Designing a minibinder against a bacterial DUF2442 protein

The target is a DUF2442 domain-containing protein from bacteria, or possibly one domain of it.

Target sequence: MMLPRINGVRHLHDYVLHLIFANGEEADLDLAGRVRGRGGVFKPLEDIAFFAQVAVDPEAHTLVWPNGVDLDPDGLYSEATGTPLPIPTV

The starting binder has 88 residues: MLKYYKFKEGVTMEVNAEKADNGGVDMNIKIKDKKGETVEFDFNIKDDEDLREAKKILDNHPGLEVSARVLREIYVNIVKIYHEVKKL

Predicted structure:
Amino acid sequence: MMLPRINGVRHLHDYVLHLIFANGEEADLDLAGRVRGRGGVFKPLEDIAFFAQVAVDPEAHTLVWPNGVDLDPDGLYSEATGTPLPIPTV
Amino acid sequence: MLKYYKFKEGVTMEVNAEKADNGGVDMNIKIKDKKGETVEFDFNIKDDEDLREAKKILDNHPGLEVSARVLREIYVNIVKIYHEVKKL
């Protein structure tokens, strides 16, 4: 079972995004903890002008940045709502 | 139990899993990312909460250049291995 995917995104300020999920729920999420200090492929995202270029991938329905970084939509929904991450059934 | 997986984007995974003394499963996992670099993980998984923690560790590892889509497939197979070994 998958949690709702991402249908829309808008950058609000700093590392805060407004997300619209496929089930119609909306939330403001502070992604500073996922971006700052992580290094590697996440380093460009520390620049707010670059971070603001986030989009929803029209095929994957998740967040993607111009350098190809993406985030798992189950993790985003879980953080926004407190819903536990799903355990895949075999 | 030793298993090998090939995923999209040139990613591979090797898992060595066995029952742990505490009734859980010890997993040594080596993931080769799309740059060809290998990251190694050691998990002791006893329940669903340990599985959730393992997913968080994989999703947030800064040195692992694997797309979220491929990481989800990796996680599905880790869950399968956990259940297979736990039944032994």
């Amino acid at each position: 079972m998958m949690l709702p995917r991402i249908n829309g995104v808008r950058h609000l300020h700093d590392y805060v995004l407004h997300l619209i999920f496929a089930n119609g729920e909306e939330a403001d999420l502070d992604l500073a903890g996922r971006v700052r200090g992580r290094g590697g492929v996440f380093k460009p995202l520390e620049d707010i002008a670059f971070f603001a270029q986030v989009a929803v991938d029209p095929e994957a329905h998740t967040l993607v940045w111009p350098n190809g970084v993406d985030l798992d939509p189950d993790g985003l929904y879980s953080e926004a709502t407190g819903t536990p991450l799903p355990i895949p059934t075999v | 139990m030793l298993k090998y997986y090939k995923f999209k984007e040139g990613v591979t995974m090797e898992v060595n899993a066995e029952k742990a003394d505490n009734g859980g499963v010890d997993m040594n996992i080596k993931i080769k990312d799309k740059k060809g670099e290998t990251v190694e993980f050691d998990f002791n998984i006893k329940d669903d909460e340990d599985l959730r923690e393992a997913k968080k560790i994989l999703d947030n590892h800064p040195g692992l250049e694997v797309s979220a889509r491929v990481l989800r497939e990796i996680y599905v197979n880790i869950v399968k291995i956990y259940h297979e070994v736990k039944k032994l």

The site includes the target's loop from Gly37 to Val41, an acidic stretch around Asp70 and Asp72, and a largely nonpolar tail from Pro84 to Val90. The binder faces it with two helices and their connecting loop. Nothing here is measured: all structures and outcomes are computed. Each trial is compared with the baseline, the best design so far. Substitutions are always in the binder, and the residues they contact are the target's.

Is alanine in place of Leu51, with leucine in place of Lys80, an upgrade? Leu51 rests against the target's Ile87, and Lys80 against Val90. No, it is a predicted downgrade. No reliable pose emerges. Alanine may be too short to cover Ile87, though either substitution could be responsible.

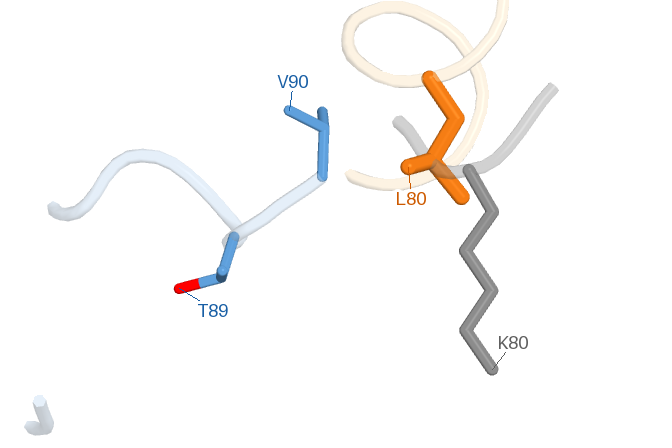
Leucine (orange) in place of Lys80 (gray), with the target's Thr89 and Val90 (blue). These views use one predicted model apiece and draw its polar contacts as dashes; some don't hold up in repeat predictions, and the text doesn't count them.

Could glutamine in place of Lys55 and methionine in place of Lys80 weaken the interaction? Lys55 forms a salt bridge with the target's Asp72 and lies against Leu85, while Lys80 meets Val90. Yes, the prediction is weaker binding. The binder's placement becomes uncertain. Neutral glutamine cannot form the salt bridge, which may explain the loss.

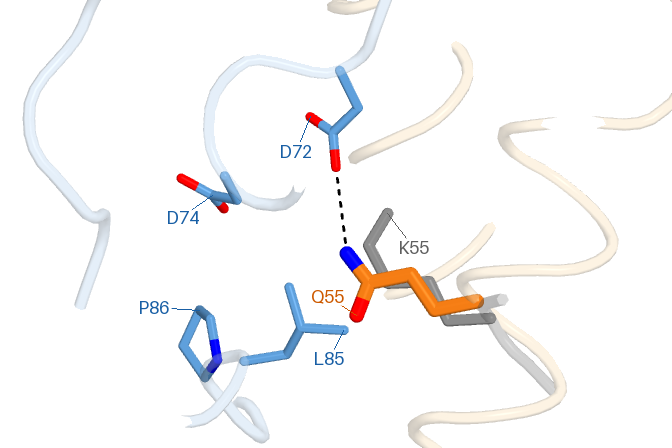
Glutamine in place of Lys55, with the target's Asp72, Asp74 and Leu85.

How does predicted affinity change with lysine in place of both Ala20 and Ser67? Ala20, on a strand, has no lasting target contact, and Ser67, in the connecting loop, only grazes Asp70. Predicted affinity rises sharply, and both substitutions enter the baseline. Lys67 lies along Asp70, forms a salt bridge with it and hydrogen bonds to the Gly68 backbone. The binder's Pro62 also gains a backbone hydrogen bond with Val41. Since Lys20 stays clear of the target, the long, positive side chain at 67 is the likelier cause, though it is not tested alone.

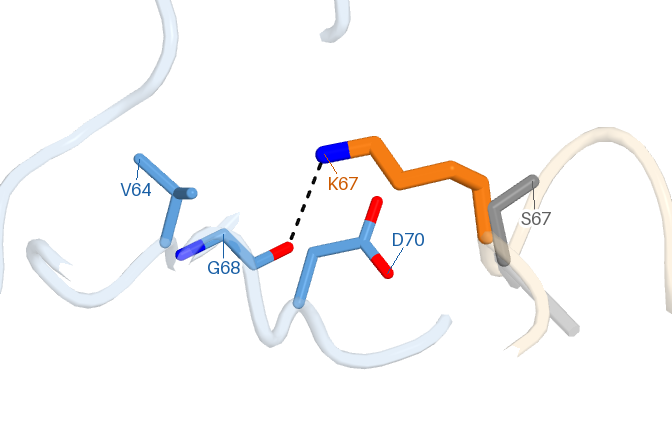
Lysine in place of Ser67, with the target's Gly68 and Asp70.

Is tryptophan in place of His61, with glutamine in place of Glu65, an upgrade? His61 brushes the target's Val41 and Phe42, and Glu65 lies against Val41. No, it is predicted to be a large downgrade. Trp61 only skims Phe42, and Gln65 keeps the Val41 contact. These small differences do not explain the drop.

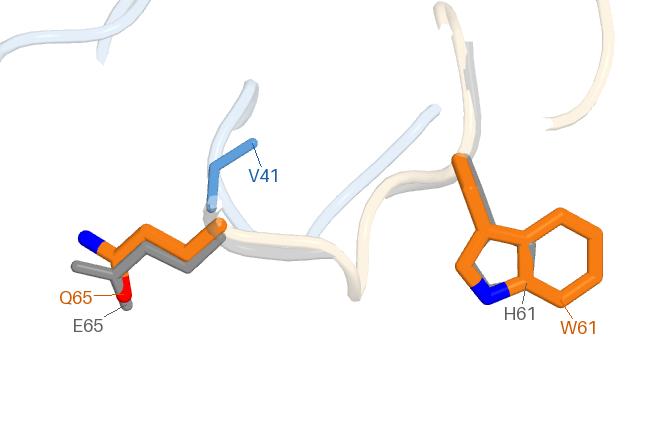
Tryptophan in place of His61 and glutamine in place of Glu65, with the target's Val41.

Could tyrosine in place of Lys55 and phenylalanine in place of Tyr75 weaken the interaction? Lys55 pairs with the target's Asp72 and touches Leu85, while Tyr75 sits on Pro88. Yes, modelled binding is much weaker. Tyr55 keeps Leu85 but offers Asp72 only a hydrogen bond. Phe75 spreads over Leu85, Ile87 and Pro88, and the binder's Asp59 gains a salt bridge with Arg34. These additions apparently cannot offset the lost charge at 55.

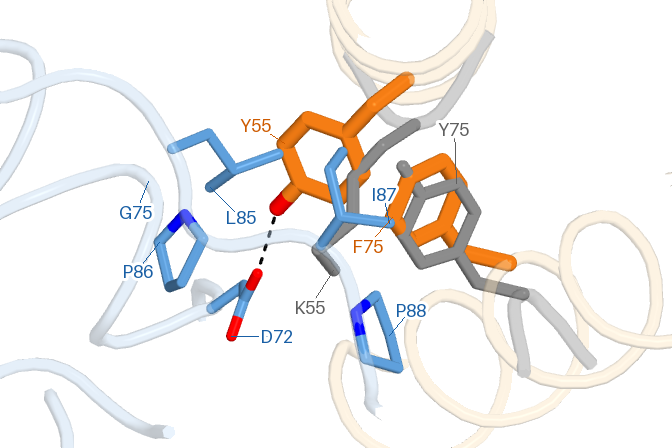
Tyrosine in place of Lys55 and phenylalanine in place of Tyr75, with the target's Asp72, Leu85, Ile87 and Pro88.

What happens to predicted affinity when tyrosine in place of Lys55 comes with valine in place of Ile29? Ile29 is a strand residue off the interface, and Lys55 contacts Asp72 and Leu85. Predicted affinity falls steeply. Val29 makes no steady contact, and Tyr55 again trades the salt bridge for a hydrogen bond. Two large losses sharing this substitution suggest that Asp72 needs a positive partner here.

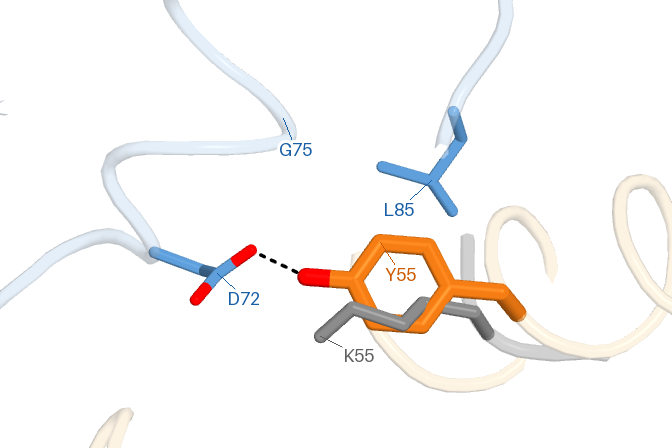
Tyrosine in place of Lys55, with the target's Asp72, Gly75 and Leu85.

Is lysine in place of Pro62, with tyrosine in place of Glu65, an upgrade? Pro62 touches the target's Arg38 and Phe42 and shares a backbone hydrogen bond with Val41, which Glu65 also touches. Yes, it is a predicted upgrade, and both substitutions carry forward. Lys62 keeps only Arg38, but Tyr65 covers Val41, Phe42 and Val69 and hydrogen bonds to Asp70. The binder's Asp59 pairs with Arg34, and the backbones of Asp59 and Leu64 bond to Arg38. An aromatic ring probably suits this nonpolar patch better than a carboxylate, though removing proline may also help the loop settle.

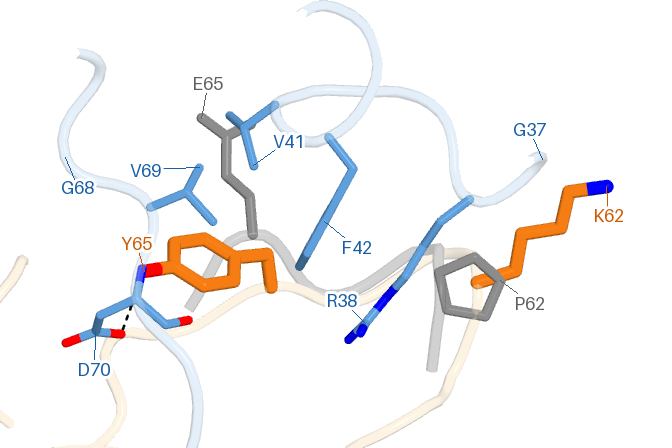
Lysine in place of Pro62 and tyrosine in place of Glu65, with the old binder laid onto the new pose beside the target's Arg38, Val41, Phe42 and Asp70.

Could tyrosine in place of Asp48 and glutamine in place of Asp59 weaken the interaction? Asp48 touches the target's Ile87. Asp59 pairs with Arg34 and bonds through its backbone to Arg38, but sits near the like-charged Asp72. Yes, it is expected to weaken. Tyr48 still touches Ile87, and Gln59 keeps the backbone bond but loses the salt bridge. Attraction to Arg34 may be worth more than relief from repulsion by Asp72.

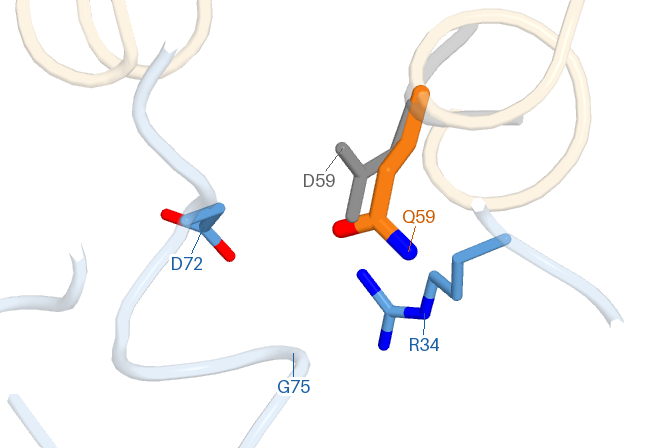
Glutamine in place of Asp59, with the target's Arg34 and Asp72.

How does predicted affinity respond to tyrosine in place of Ala68 and isoleucine in place of Lys80? Ala68 bonds through its backbone to the target's Asp70, and Lys80 touches Val90. Predicted affinity falls. Both contacts survive, while Tyr68 adds a hydrogen bond to Arg5 and presses against Thr62 and the stretch from Asp70 to Pro73. The richer contacts leave the decline unexplained; crowding at 68 or the lost charge at 80 could contribute.

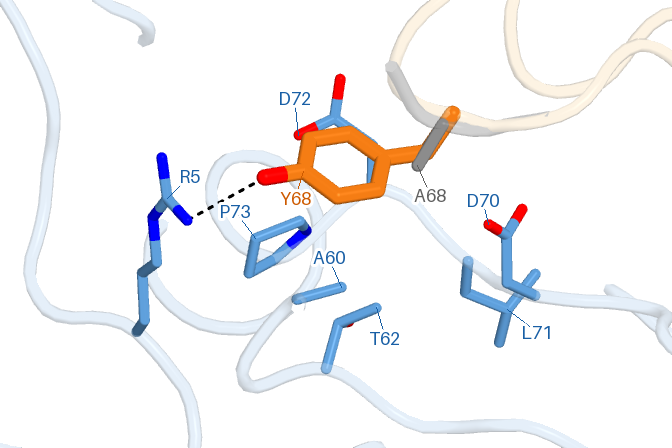
Tyrosine in place of Ala68, with the target's Arg5, Thr62 and Asp70 through Pro73.

Is isoleucine in place of Leu71, with asparagine in place of Tyr75, an upgrade? Leu71 lies against the target's Asp72, and Tyr75 against Pro88. No, the model gives a large downgrade. It finds no dependable pose. Small, polar asparagine cannot stack on proline as an aromatic ring can, and isoleucine, branched near the backbone, may fit the helix less well.

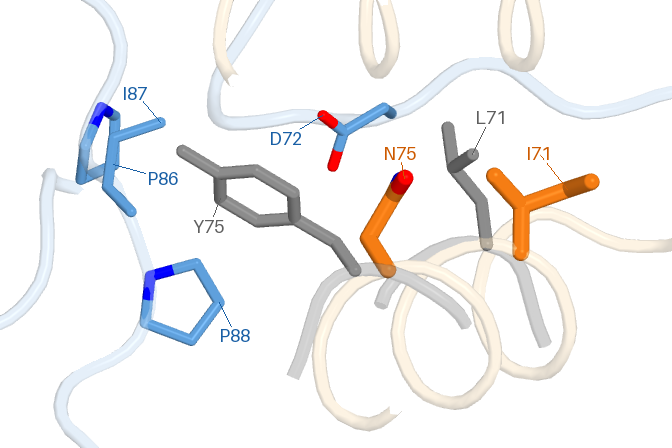
Isoleucine in place of Leu71 and asparagine in place of Tyr75, with the target's Asp72 and Pro88.

Could valine in place of Thr38 and tryptophan in place of His61 weaken the interaction? The binder's Thr38 is on a strand with no steady target contact, and His61 now just reaches the target's Arg38. Unlikely; predicted binding strengthens, and both substitutions join the baseline. Val38 remains off the interface, and the Trp61 backbone bonds to the target's Arg38. The binder's Tyr65 shifts from Val69 and Asp70 toward Arg38 and Gly39. Tryptophan at 61 earlier accompanied a large loss, so its value may depend on the surrounding loop, or the gain may come from valine, which favors strands.

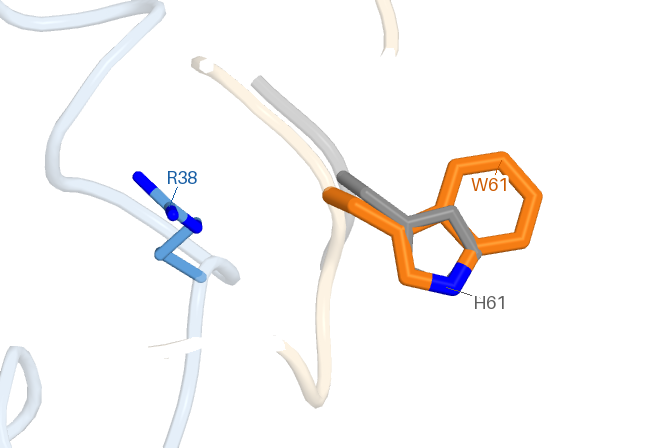
Tryptophan in place of His61, with the target's Arg38.

Where does predicted affinity go with isoleucine in place of Lys55 and serine in place of Asp59? The old residues form salt bridges with the target's Asp72 and Arg34, and also contact Leu85 and Arg38, respectively. Predicted affinity drops a long way. Ile55 has no stable contact, Ser59 hardly reaches Arg38, and the binder's Arg52 and Lys56 lose their packing against Leu85. Without the two salt bridges, the first helix seems to loosen.

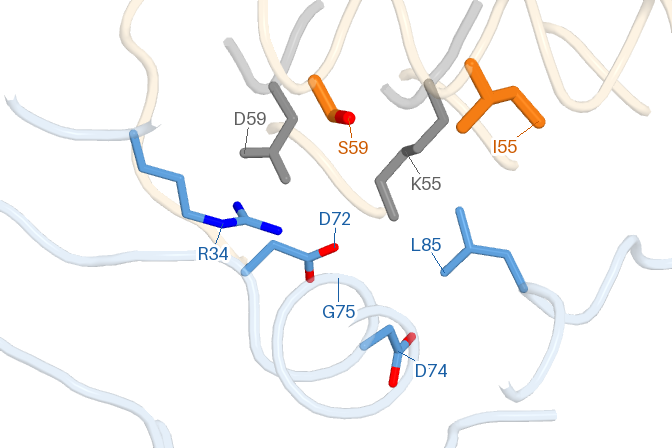
Isoleucine in place of Lys55 and serine in place of Asp59, with the target's Arg34, Asp72 and Leu85.

Is arginine in place of Tyr65, with glutamine in place of Lys80, an upgrade? Tyr65 lies along the target from Arg38 to Phe42, bonding to the backbones of Arg38 and Gly40, while Lys80 touches Val90. No, it is a large predicted downgrade. No convincing complex forms. Arginine probably replaces the ring poorly and brings positive charge close to Arg38, although glutamine may share the blame.

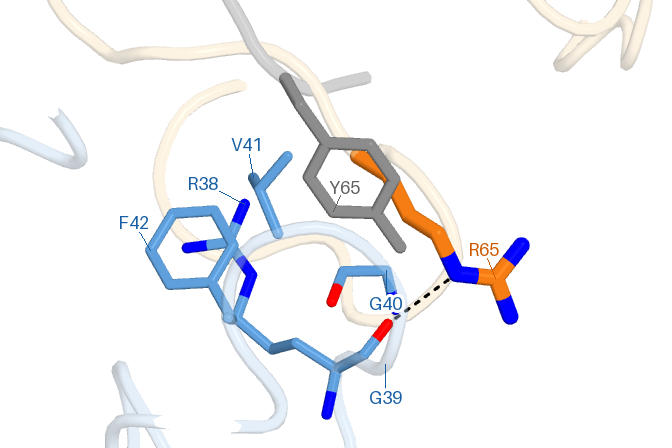
Arginine in place of Tyr65, with the target's Arg38 through Phe42.

Could serine in place of Ala68 and arginine in place of Lys80 weaken the interaction? Ala68 makes a backbone bond to the target's Asp70, and Lys80 rests on Val90. Unlikely; predicted binding stays similar, and the baseline is unchanged. Ser68 adds a side-chain hydrogen bond to Asp70, Arg80 keeps Val90, and the binder's Tyr65 swings back toward Val69 and Asp70. Both substitutions roughly preserve size and charge, which may be why they are tolerated.

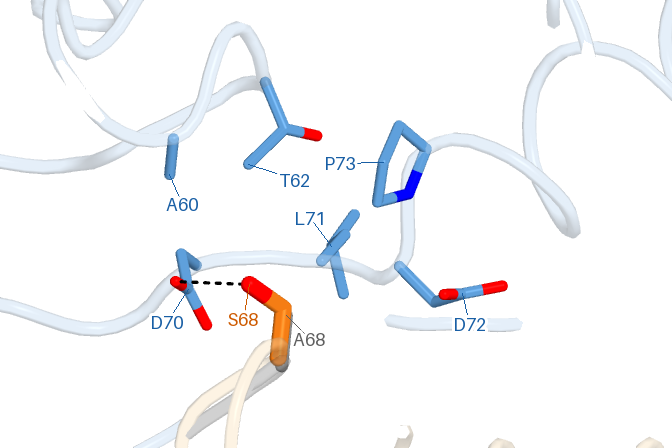
Serine in place of Ala68, with the target's Asp70, Leu71 and Asp72.

How is predicted affinity affected by methionine in place of Lys62 and glutamate in place of Leu64? Lys62 has only glancing contact with the target's Gly37 and Arg38, and the Leu64 backbone bonds to Arg38. Predicted affinity falls sharply. The pose is no longer well defined. Neither old side chain grips the target, so the cause is unclear; the loop may change shape, or its more negative charge may suit the acidic stretch poorly.

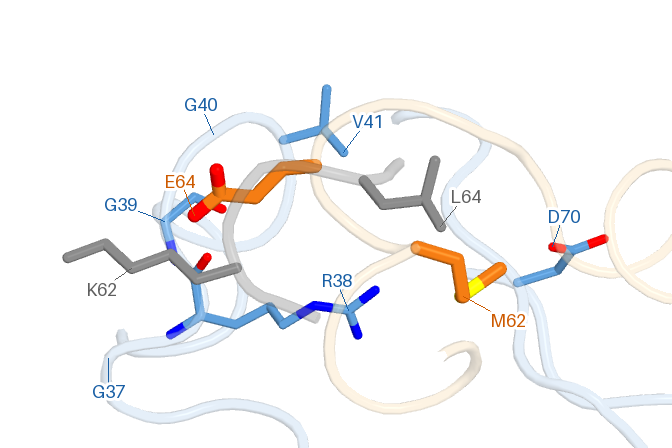
Methionine in place of Lys62 and glutamate in place of Leu64, laid onto the earlier pose beside the target's Gly37 through Val41 and Asp70.

Is tyrosine in place of Arg52, with asparagine in place of Tyr65, an upgrade? Arg52 lies across the target's Pro84, Leu85 and Ile87 and bonds to the Leu85 backbone, while Tyr65 covers Arg38 through Phe42. No, it is modelled as a severe downgrade. The binder cannot be placed reliably. Asparagine is probably too small to cover the loop, and tyrosine may not reproduce arginine's flexible reach along the tail.

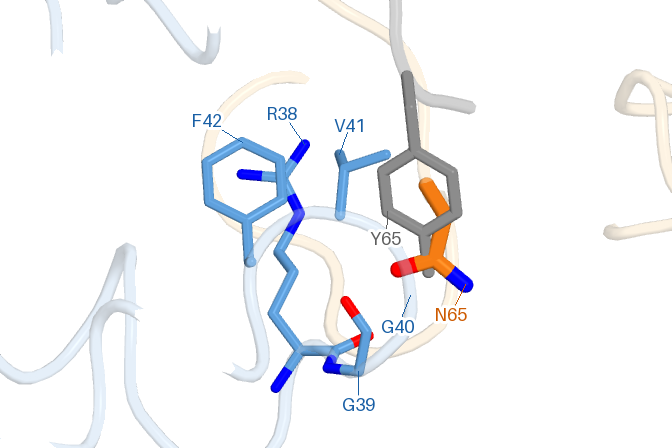
Asparagine in place of Tyr65, with the target's Arg38 through Phe42.

Could asparagine in place of Leu51 and lysine in place of Arg52 weaken the interaction? Both old residues touch the target's Ile87, and Arg52 also holds Pro84 and Leu85. Yes, it is predicted to weaken greatly. No trustworthy pose remains. Asparagine, like alanine earlier, offers Ile87 less nonpolar surface, and lysine keeps the charge but lacks arginine's broad hydrogen-bonding group. Either could matter.

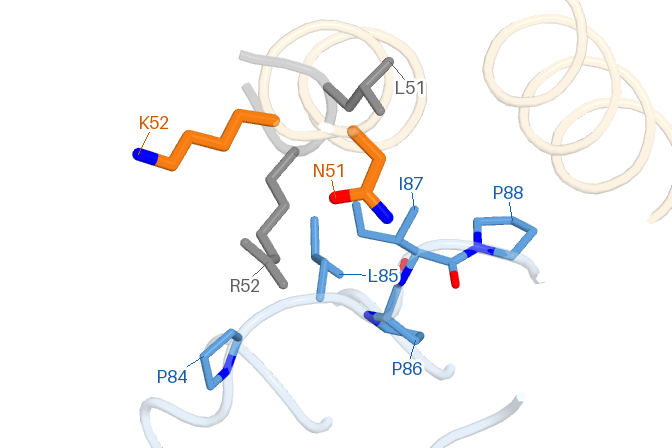
Asparagine in place of Leu51 and lysine in place of Arg52, laid onto the earlier pose beside the target's Pro84, Leu85 and Ile87.

What becomes of predicted affinity with proline in place of Leu64 and serine in place of Lys67? The Leu64 backbone bonds to the target's Arg38, while Lys67 pairs with Asp70 and bonds to the Gly68 backbone. Predicted affinity falls heavily. The binding arrangement is left uncertain. Returning to serine removes the charge facing Asp70, and rigid proline may distort the loop as well.

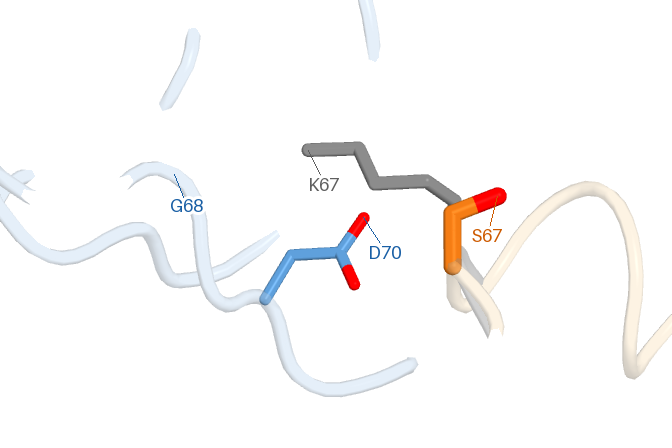
Serine in place of Lys67, with the target's Gly68 and Asp70.

The best design overall carries Lys20, Val38, Trp61, Lys62, Tyr65 and Lys67. It is predicted to bind far better than the start, and its interface is modelled with confidence.

Final sequence: MLKYYKFKEGVTMEVNAEKKDNGGVDMNIKIKDKKGEVVEFDFNIKDDEDLREAKKILDNWKGLYVKARVLREIYVNIVKIYHEVKKL

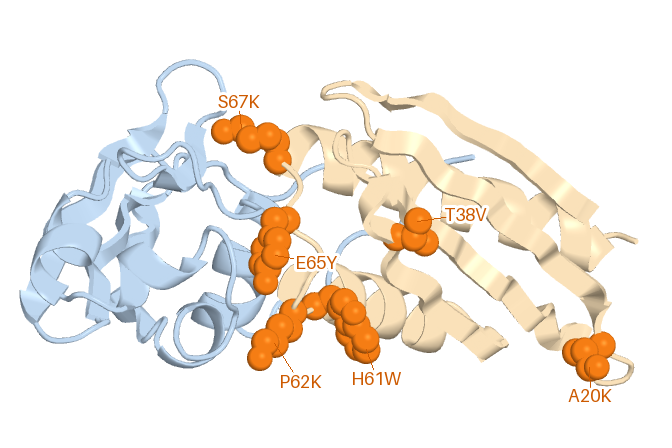
The final complex, with the target pale blue, the binder pale orange and the side chains that differ from the start as orange spheres.

The predictions favor positive side chains facing the target's acidic stretch, with the binder's Lys55 at Asp72 and Lys67 at Asp70, and a negative Asp59 facing Arg34. They favor tyrosine at binder position 65, over the target's Val41 and Phe42, within a loop whose backbone bonds to Arg38. Along the target's tail, they favor keeping the binder's Leu51 against Ile87, Arg52 along Leu85, Tyr75 on Pro88, and lysine or arginine at 80 beside Val90. Binder position 68 appears to suit a small residue.

Because substitutions come in pairs, each preference is an inference. The predictions argue against removing the charge at binder positions 55, 59, 67 or 80, shrinking the side chains at 51, 65 or 75, and putting proline or glutamate at 64. They also warn against adding bulk merely to gain contacts, since several variants touch more of the target yet are predicted to bind less well.